# Reshaping a nanobody against a SpoIIAA-like protein

The nanobody covers a largely helical surface of its target, a SpoIIAA-like protein from Hyphomicrobiales. One helix offers acidic, hydrophobic and basic side chains in turn, and the end of another lies alongside. The structures and binding effects described here are a model's predictions, not measurements.

Target sequence: MPLHIDIDHDQRLVRTTASGLIFLKDVLDYLDTVATRDVMAYAKLFDATRAEFSLSDDDMMVLGARVSAYAEMDPRGPIALIVASDTAEDLGRRYANLGGAARPLKIFRKIDDGWKWLQAEAKS

Starting nanobody: QVQLVESGGGLVQPGGSLRLSCVASGFTSSNYVMNWFRQAPGKEREFVAGVYGRDGRTYYADSVKGRFTVSRDDAKNTVYLQMNSLKPEDTGVYYCKRIDVDTLYELWGQGTQVTVSS

In silico complex, binder last:
């Protein structure tokens, strides 16, 4: 599975590891899973360091349309996105802009920095 | 029957303007992406501009940003591409493409020719 999702209800945390080549449907299935498992309010630690995203401009716009529909559903959980390249960082910033996100999203190069930031957001 | 029909292409001089229309019929979904692509002879289709989401958000390729404007008229089921300050490199067949956000079903129009030449 290119996306492995681990839900920790005690910490109110969704840990996701992306690996290999990721297409639009994989990202949409992730978003749908978070919604159907009722964890949209949880903090998200998304490790994309071992993934390469194959997303066209069309794909990014479909993703933007899905994300903005979810934003209408009171999504509040912060997102720490962990990346290993400038290309992945640019995609992460486009993602943040697509849905008009009212939720905190921050991009990191190291998973420990992302986790530390998420813990600080939980105290706010 | 579902259908996309482009119109408004033509021959213009550099610096001129054109407005393309893409009329959609037979679709029922309100959450869709409607994109414009163009294809010059011997080249692959390239993304130009698009509109997405129920609130009509827009996105533009760098090569057209500031010169082209995409807009939507839901009452007419039409998406427009206003092309200003046209350059010879804008020459090509312009296609609209619709993607249903829920089903990922996509359909292309047949295209309209834009030629920018002195």
């Amino acid at each position: 599975m290119p996306l492995h999702i681990d839900i920790d209800h005690d910490q109110r945390l969704v840990r996701t590891t992306a690996s290999g080549l990721i297409f639009l449907k994989d990202v949409l299935d992730y978003l749908d899973t978070v919604a159907t498992r009722d964890v949209m309010a949880y903090a998200k630690l998304f490790d994309a360091t071992r993934a390469e995203f194959s997303l066209s401009d069309d794909d990014m716009m479909v993703l933007g349309a899905r994300v903005s529909a979810y934003a209408e559903m009171d999504p509040r959980g912060p997102i720490a996105l962990i990346v290993a390249s400038d290309t992945a960082e640019d995609l992460g910033r486009r993602y943040a802009n697509l849905g008009g996100a009212a939720r905190p999203l921050k991009i990191f190069r190291k998973i420990d920095d992302g986790w530390k930031w998420l813990q600080a957001e939980a105290k706010s | 029957q579902v259908q996309l029909v482009e119109s408004g292409g033509g021959l213009v001089q550099p610096g001129g303007s054109l407005r393309l229309s893409c009329v959609a019929s037979g679709f029922t979904s309100s959450n869709y992406v409607m994109n414009w692509f163009r294809q010059a002879p011997g080249k692959e289709r390239e993304f130009v501009a698009g509109v997405y989401g129920r609130d009509g958000r827009t996105y533009y390729a760098d090569s057209v940003k500031g010169r082209f404007t995409v807009s939507r008229d839901d009452a007419k089921n039409t998406v427009y591409l206003q092309m200003n300050s046209l350059k010879p490199e804008d020459t090509g067949v312009y296609y609209c493409k619709r993607i249903d956000v829920d089903t990922l079903y996509e359909l292309w129009g047949q295209g309209t020719q834009v030629t920018v030449s002195s």

Residues are numbered sequentially along each chain, not by an antibody scheme. Every substitution is in the nanobody, and each variant is built on and compared with the current lead, initially the starting design.

## Methionine in place of Asn35, isoleucine in place of Leu104

Asn35 in CDR1 hydrogen-bonds to the target's Asp58 and rests against its Met61, while Leu104 in CDR3 meets target Leu24 and Leu28. What happens when both change?

Predicted affinity falls sharply, and the model finds no reliable binding position. Methionine cannot replace the amide's hydrogen bond, a plausible cause, though either substitution could be responsible.

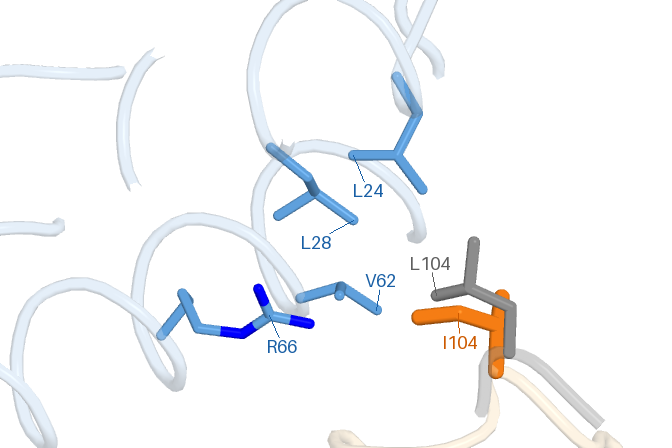
Isoleucine in place of Leu104 near target Leu24, Leu28, Val62 and Arg66, with the old side chain gray, the new one orange and the target's residues blue. Here and below, any dashes link polar atoms that lie close in one sampled model; the text follows the consensus of the predictions, so the two can differ.

## Glycine in place of Asn31, arginine in place of Gly50

Asn31 in CDR1 only brushes the target's Ala65 and Ala69, and Gly50 in CDR2 grazes its Met61. How do these lightly engaged positions respond?

The variant is a far poorer predicted binder, with no dependable placement. Arginine may be too bulky beside target Met61, or glycine may loosen CDR1.

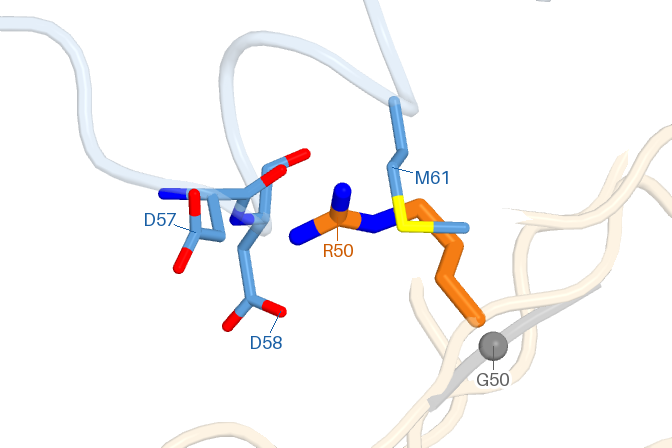
Arginine in place of Gly50, overlaid on the earlier pose, with target Asp57, Asp58 and Met61.

## Leucine in place of Arg57

Arg57 in CDR2 hydrogen-bonds to the backbone of the target's Leu98. What does a hydrophobic side chain do here?

It is predicted to be deleterious. Leucine merely skims target Ser68, Gly99 and Gly100, probably lacking the reach and polarity to engage them. Elsewhere, nanobody Val101 loses its backbone hydrogen bond to target Arg66, and nanobody Glu106 sits close to the similarly charged target Asp58.

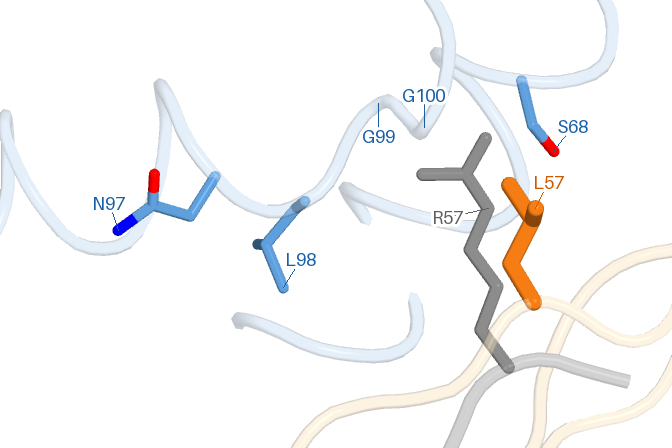
Leucine in place of Arg57, beside target Ser68, Leu98, Gly99 and Gly100.

## Threonine in place of Val101

Val101 in CDR3 lies against the target's Ala65 and Arg66, and its backbone hydrogen-bonds to that arginine. Does a hydroxyl in place of a methyl matter?

The result is a predicted loss. Threonine keeps the backbone bond but leans on target Val62 instead, suggesting that the original spot prefers a nonpolar group.

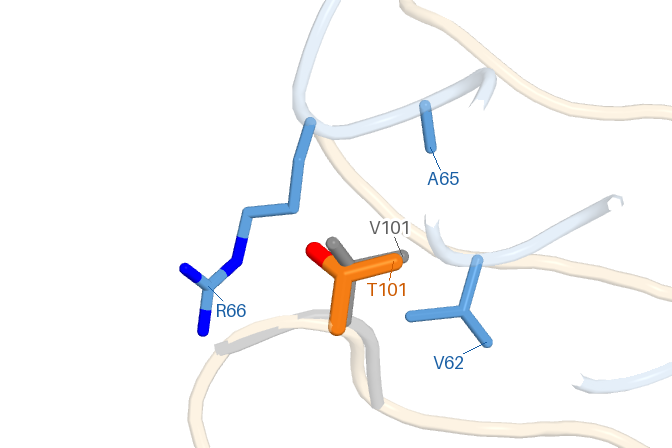
Threonine in place of Val101, with target Val62, Ala65 and Arg66.

## Glutamine in place of Tyr52, tyrosine in place of Arg57

Tyr52 in CDR2 covers the target's Met61, Gly64, Ala65 and Leu98, and both it and Arg57 hydrogen-bond to the Leu98 backbone. What follows from rearranging this corner?

Predicted affinity rises, and the variant becomes the current lead. Gln52 hydrogen-bonds to the backbone of target Met61 and lies against Gly64 and Ala65, while Tyr57 covers target Leu98 and Gly99. Nanobody Arg54, Asp55 and Tyr59 gain contacts with target Ala69, Ser68 and Arg94, respectively. CDR2 seems to settle more favorably, but neither substitution can be credited alone.

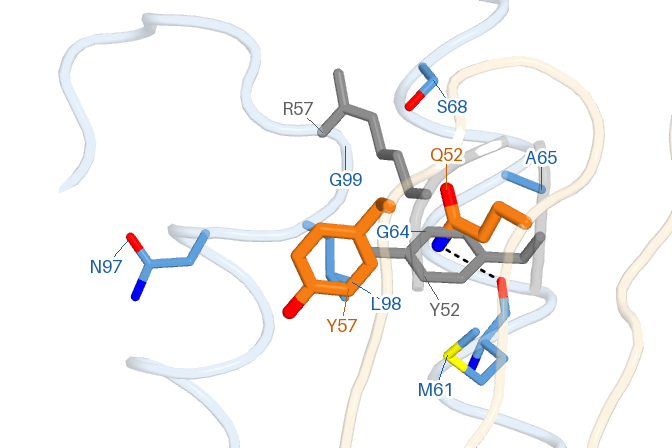
Glutamine in place of Tyr52 and tyrosine in place of Arg57, with target Met61, Gly64, Ala65, Leu98 and Gly99.

## Leucine in place of Val51

Val51 in CDR2 makes only glancing contact with the target's Met61. How does a slightly larger residue fare?

It is predicted to be very harmful, leaving the docking uncertain. The contacts do not explain this, though valine may support the loop's shape.

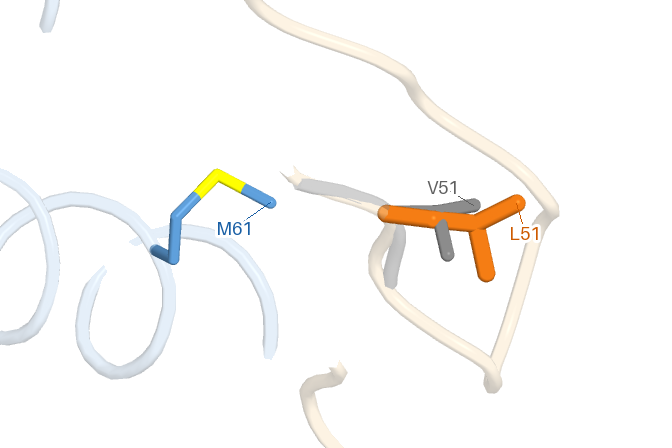
Leucine in place of Val51, overlaid on the earlier pose, near target Met61.

## Proline in place of Asn31

In the current lead, Asn31 has no consistent contact with the target. What does proline do there?

It brings a large predicted loss and no trustworthy complex. Since glycine also appeared in a much poorer variant, this position may matter for CDR1's backbone conformation.

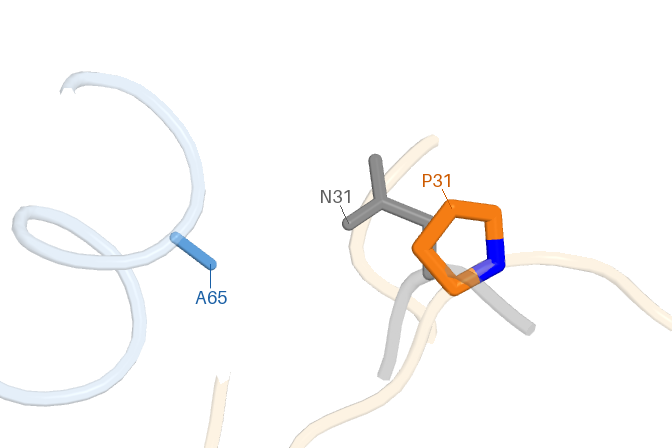
Proline in place of Asn31, overlaid on the earlier pose, near target Ala65.

## Leucine in place of Asn35

Asn35 still hydrogen-bonds to the target's Asp58. How does a nonpolar residue of similar size compare?

Predicted affinity drops steeply, and the binding arrangement becomes doubtful. Like methionine earlier, leucine offers the carboxylate no hydrogen bond, so polarity is probably what this position needs.

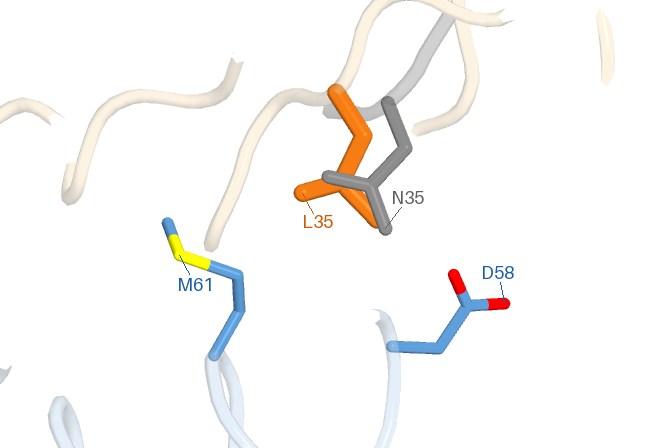
Leucine in place of Asn35, with target Asp58 and Met61.

## Aspartate in place of Gly50

Gly50 lies just within reach of the target's Met61. What is the effect of a small acidic side chain?

It is predicted to be strongly deleterious, and the model cannot place the nanobody reliably. With both charges now seen in much poorer variants, lack of room or the cost of burying a charge is a likely reason.

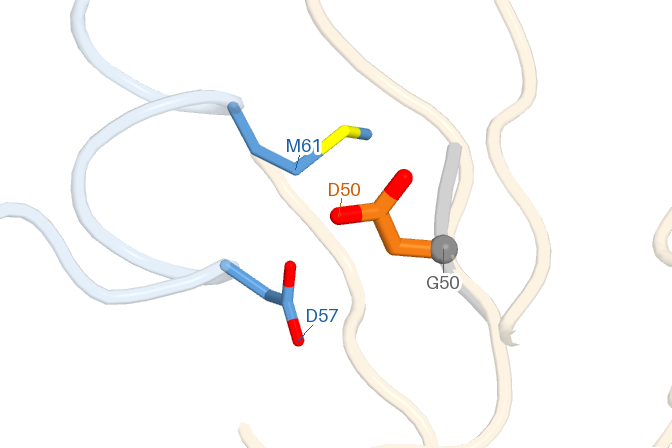
Aspartate in place of Gly50, overlaid on the earlier pose, with target Asp57 and Met61.

## Alanine in place of Tyr59, phenylalanine in place of Val101

Tyr59 in CDR2 rests on and hydrogen-bonds to the target's Arg94, while Val101 sits against target Ala65 and Arg66. What if one shrinks and the other grows?

This is a much poorer predicted binder, without a credible pose. Losing the tyrosine's contacts, crowding the helix with phenylalanine, or both could account for it.

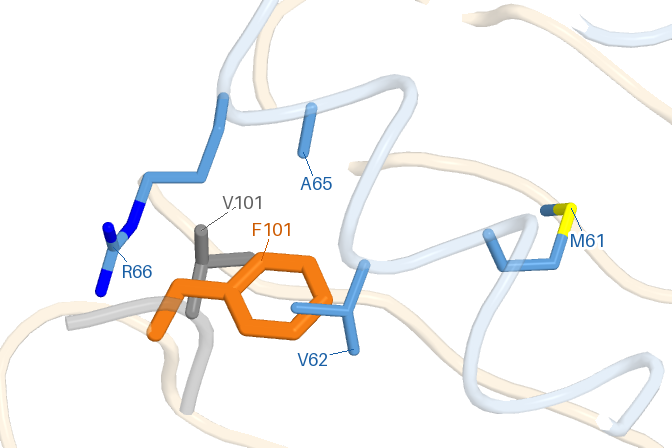
Phenylalanine in place of Val101, overlaid on the earlier pose, with target Met61, Val62, Ala65 and Arg66.

## Leucine in place of Val101

Val101 meets the target's Ala65 and Arg66 with a compact, branched side chain. Does moving the branch outward make a difference?

Predicted affinity falls heavily, and no convincing complex emerges. Hydrophobicity alone seems insufficient: branching next to the backbone may be needed for the fit.

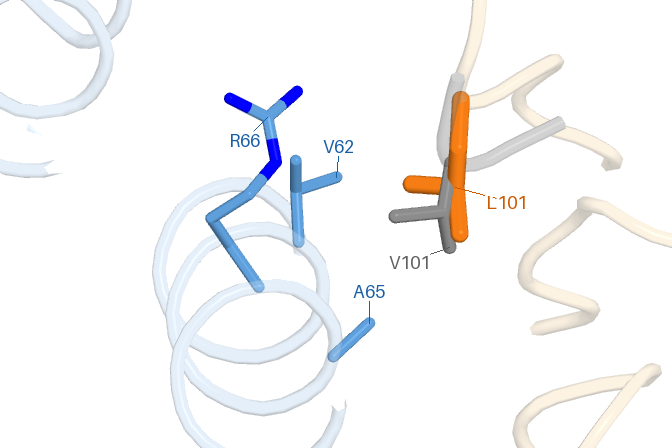
Leucine in place of Val101, with target Val62, Ala65 and Arg66.

## Isoleucine in place of Val33, phenylalanine in place of Tyr57

Val33 in CDR1 nestles against the target's Met61 and Val62, and Tyr57 covers target Leu98 and Gly99. How do two conservative changes play out?

Together they are predicted to be highly harmful, with the nanobody's position left unresolved. The added carbon may crowd the helix, or position 57 may need a polar tip; this variant cannot tell which.

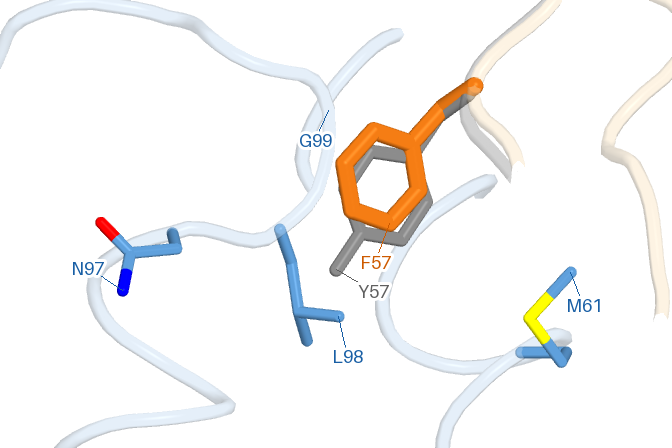
Phenylalanine in place of Tyr57, overlaid on the earlier pose, with target Met61, Asn97, Leu98 and Gly99.

## Serine in place of Asp55

Asp55 in CDR2 hydrogen-bonds to the target's Ser68. What does a smaller, uncharged residue do?

It is predicted to be beneficial, and this variant takes over as the current lead. Ser55 only brushes target Ser68 and Gly99, so new contacts do not explain the gain. Perhaps the hydrogen bond did not repay the cost of drawing a carboxylate out of water.

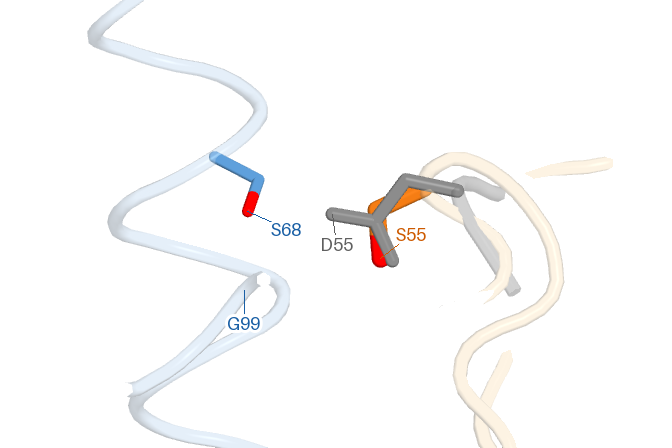
Serine in place of Asp55, with target Ser68 and Gly99.

## Lysine in place of Tyr57

Tyr57 now touches the target's Met61, Asn97, Leu98 and Gly99. How does a flexible, charged chain compare with the ring?

It gives a large predicted gain and is carried forward as the current lead. Lys57 lies along target Leu98 and Gly99, and nanobody Gln52 gains a hydrogen bond to the Leu98 backbone. The slimmer chain may make room for that bond, while its positive charge may suit the end of the target helix.

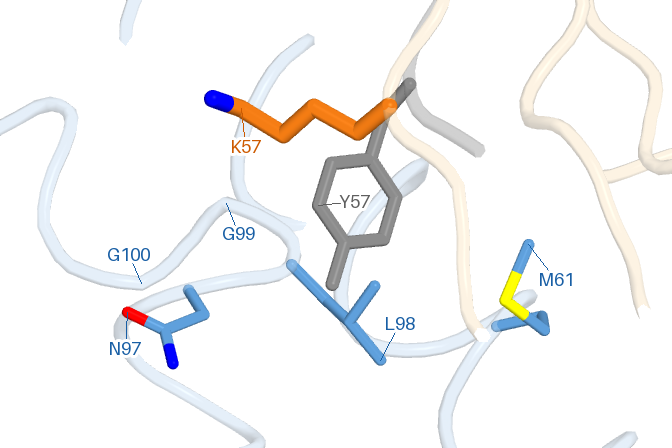
Lysine in place of Tyr57, with target Met61, Asn97, Leu98, Gly99 and Gly100.

## Arginine in place of Lys57, isoleucine in place of Val101

Lys57 rests on the target's Leu98 and Gly99, and Val101 on its Ala65 and Arg66. What happens when each becomes a larger relative?

The pair is predicted to be neutral, so the current lead stays. Both keep the old contacts, with Arg57 adding a hydrogen bond to target Ser68 and Ile101 reaching target Val62. Preserving the charge and the branching probably preserves the fit, although opposing effects could cancel.

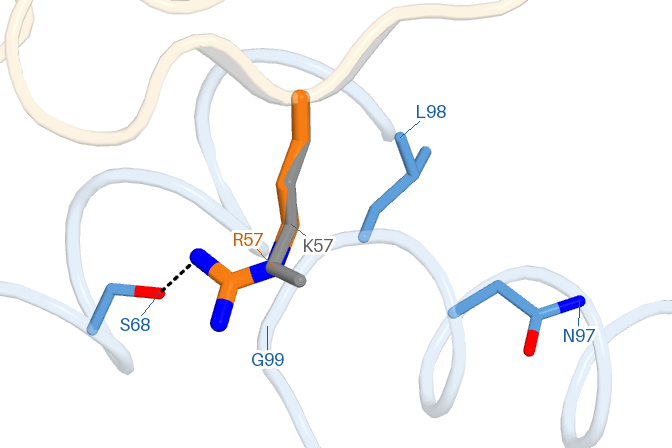
Arginine in place of Lys57, with target Ser68, Asn97, Leu98 and Gly99.

## Arginine in place of Ile99

Ile99 in CDR3 sits against the target's Asp58 and Val62. What does a positive charge do here?

Predicted affinity is about unchanged, and the substitution is not kept. Arg99 forms salt bridges with target Asp58 and Asp59 and still touches Val62. Their benefit may be offset by the cost of desolvating and immobilizing a long, charged side chain.

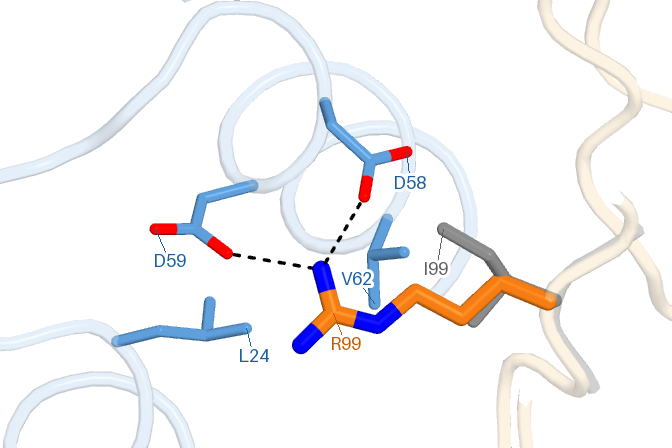
Arginine in place of Ile99, with target Leu24, Asp58, Asp59 and Val62.

## The resulting design and its target

The best design carries glutamine in place of Tyr52, serine in place of Asp55 and lysine in place of Arg57, all in CDR2. It is a far better predicted binder than the start, with a confidently modelled interface.

Final nanobody: QVQLVESGGGLVQPGGSLRLSCVASGFTSSNYVMNWFRQAPGKEREFVAGVQGRSGKTYYADSVKGRFTVSRDDAKNTVYLQMNSLKPEDTGVYYCKRIDVDTLYELWGQGTQVTVSS

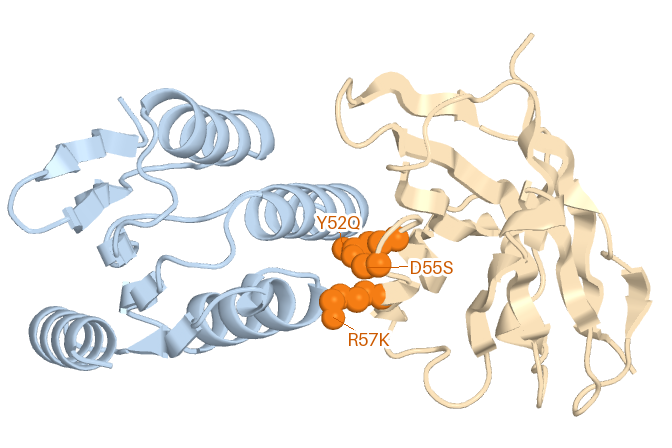
The final complex, with the target pale blue, the nanobody pale orange and the side chains that differ from the start as orange spheres.

The predictions favor polar partners for the target's Asp58: nanobody Asn35 supplies a hydrogen bond and Lys97 a salt bridge, with framework Phe37 alongside. Further salt bridges from position 99 bring no clear benefit. Along the same helix, they favor compact hydrophobic residues, with Val33 against target Met61 and Val62, and valine or perhaps isoleucine at 101 against target Ala65 and Arg66. Nanobody Tyr59 and Leu104 flank this region, contacting target Arg94 and Leu28.

Around the target's Leu98 and Gly99, the favored combination is glutamine at 52 to bond with the target backbone, serine at 55, and a long basic residue at 57, with lysine best supported. The predictions argue against nonpolar residues at 35, charged side chains at 50, leucine at 51, 57 or 101, threonine at 101 and proline at 31, even though some of these positions make little contact with the target.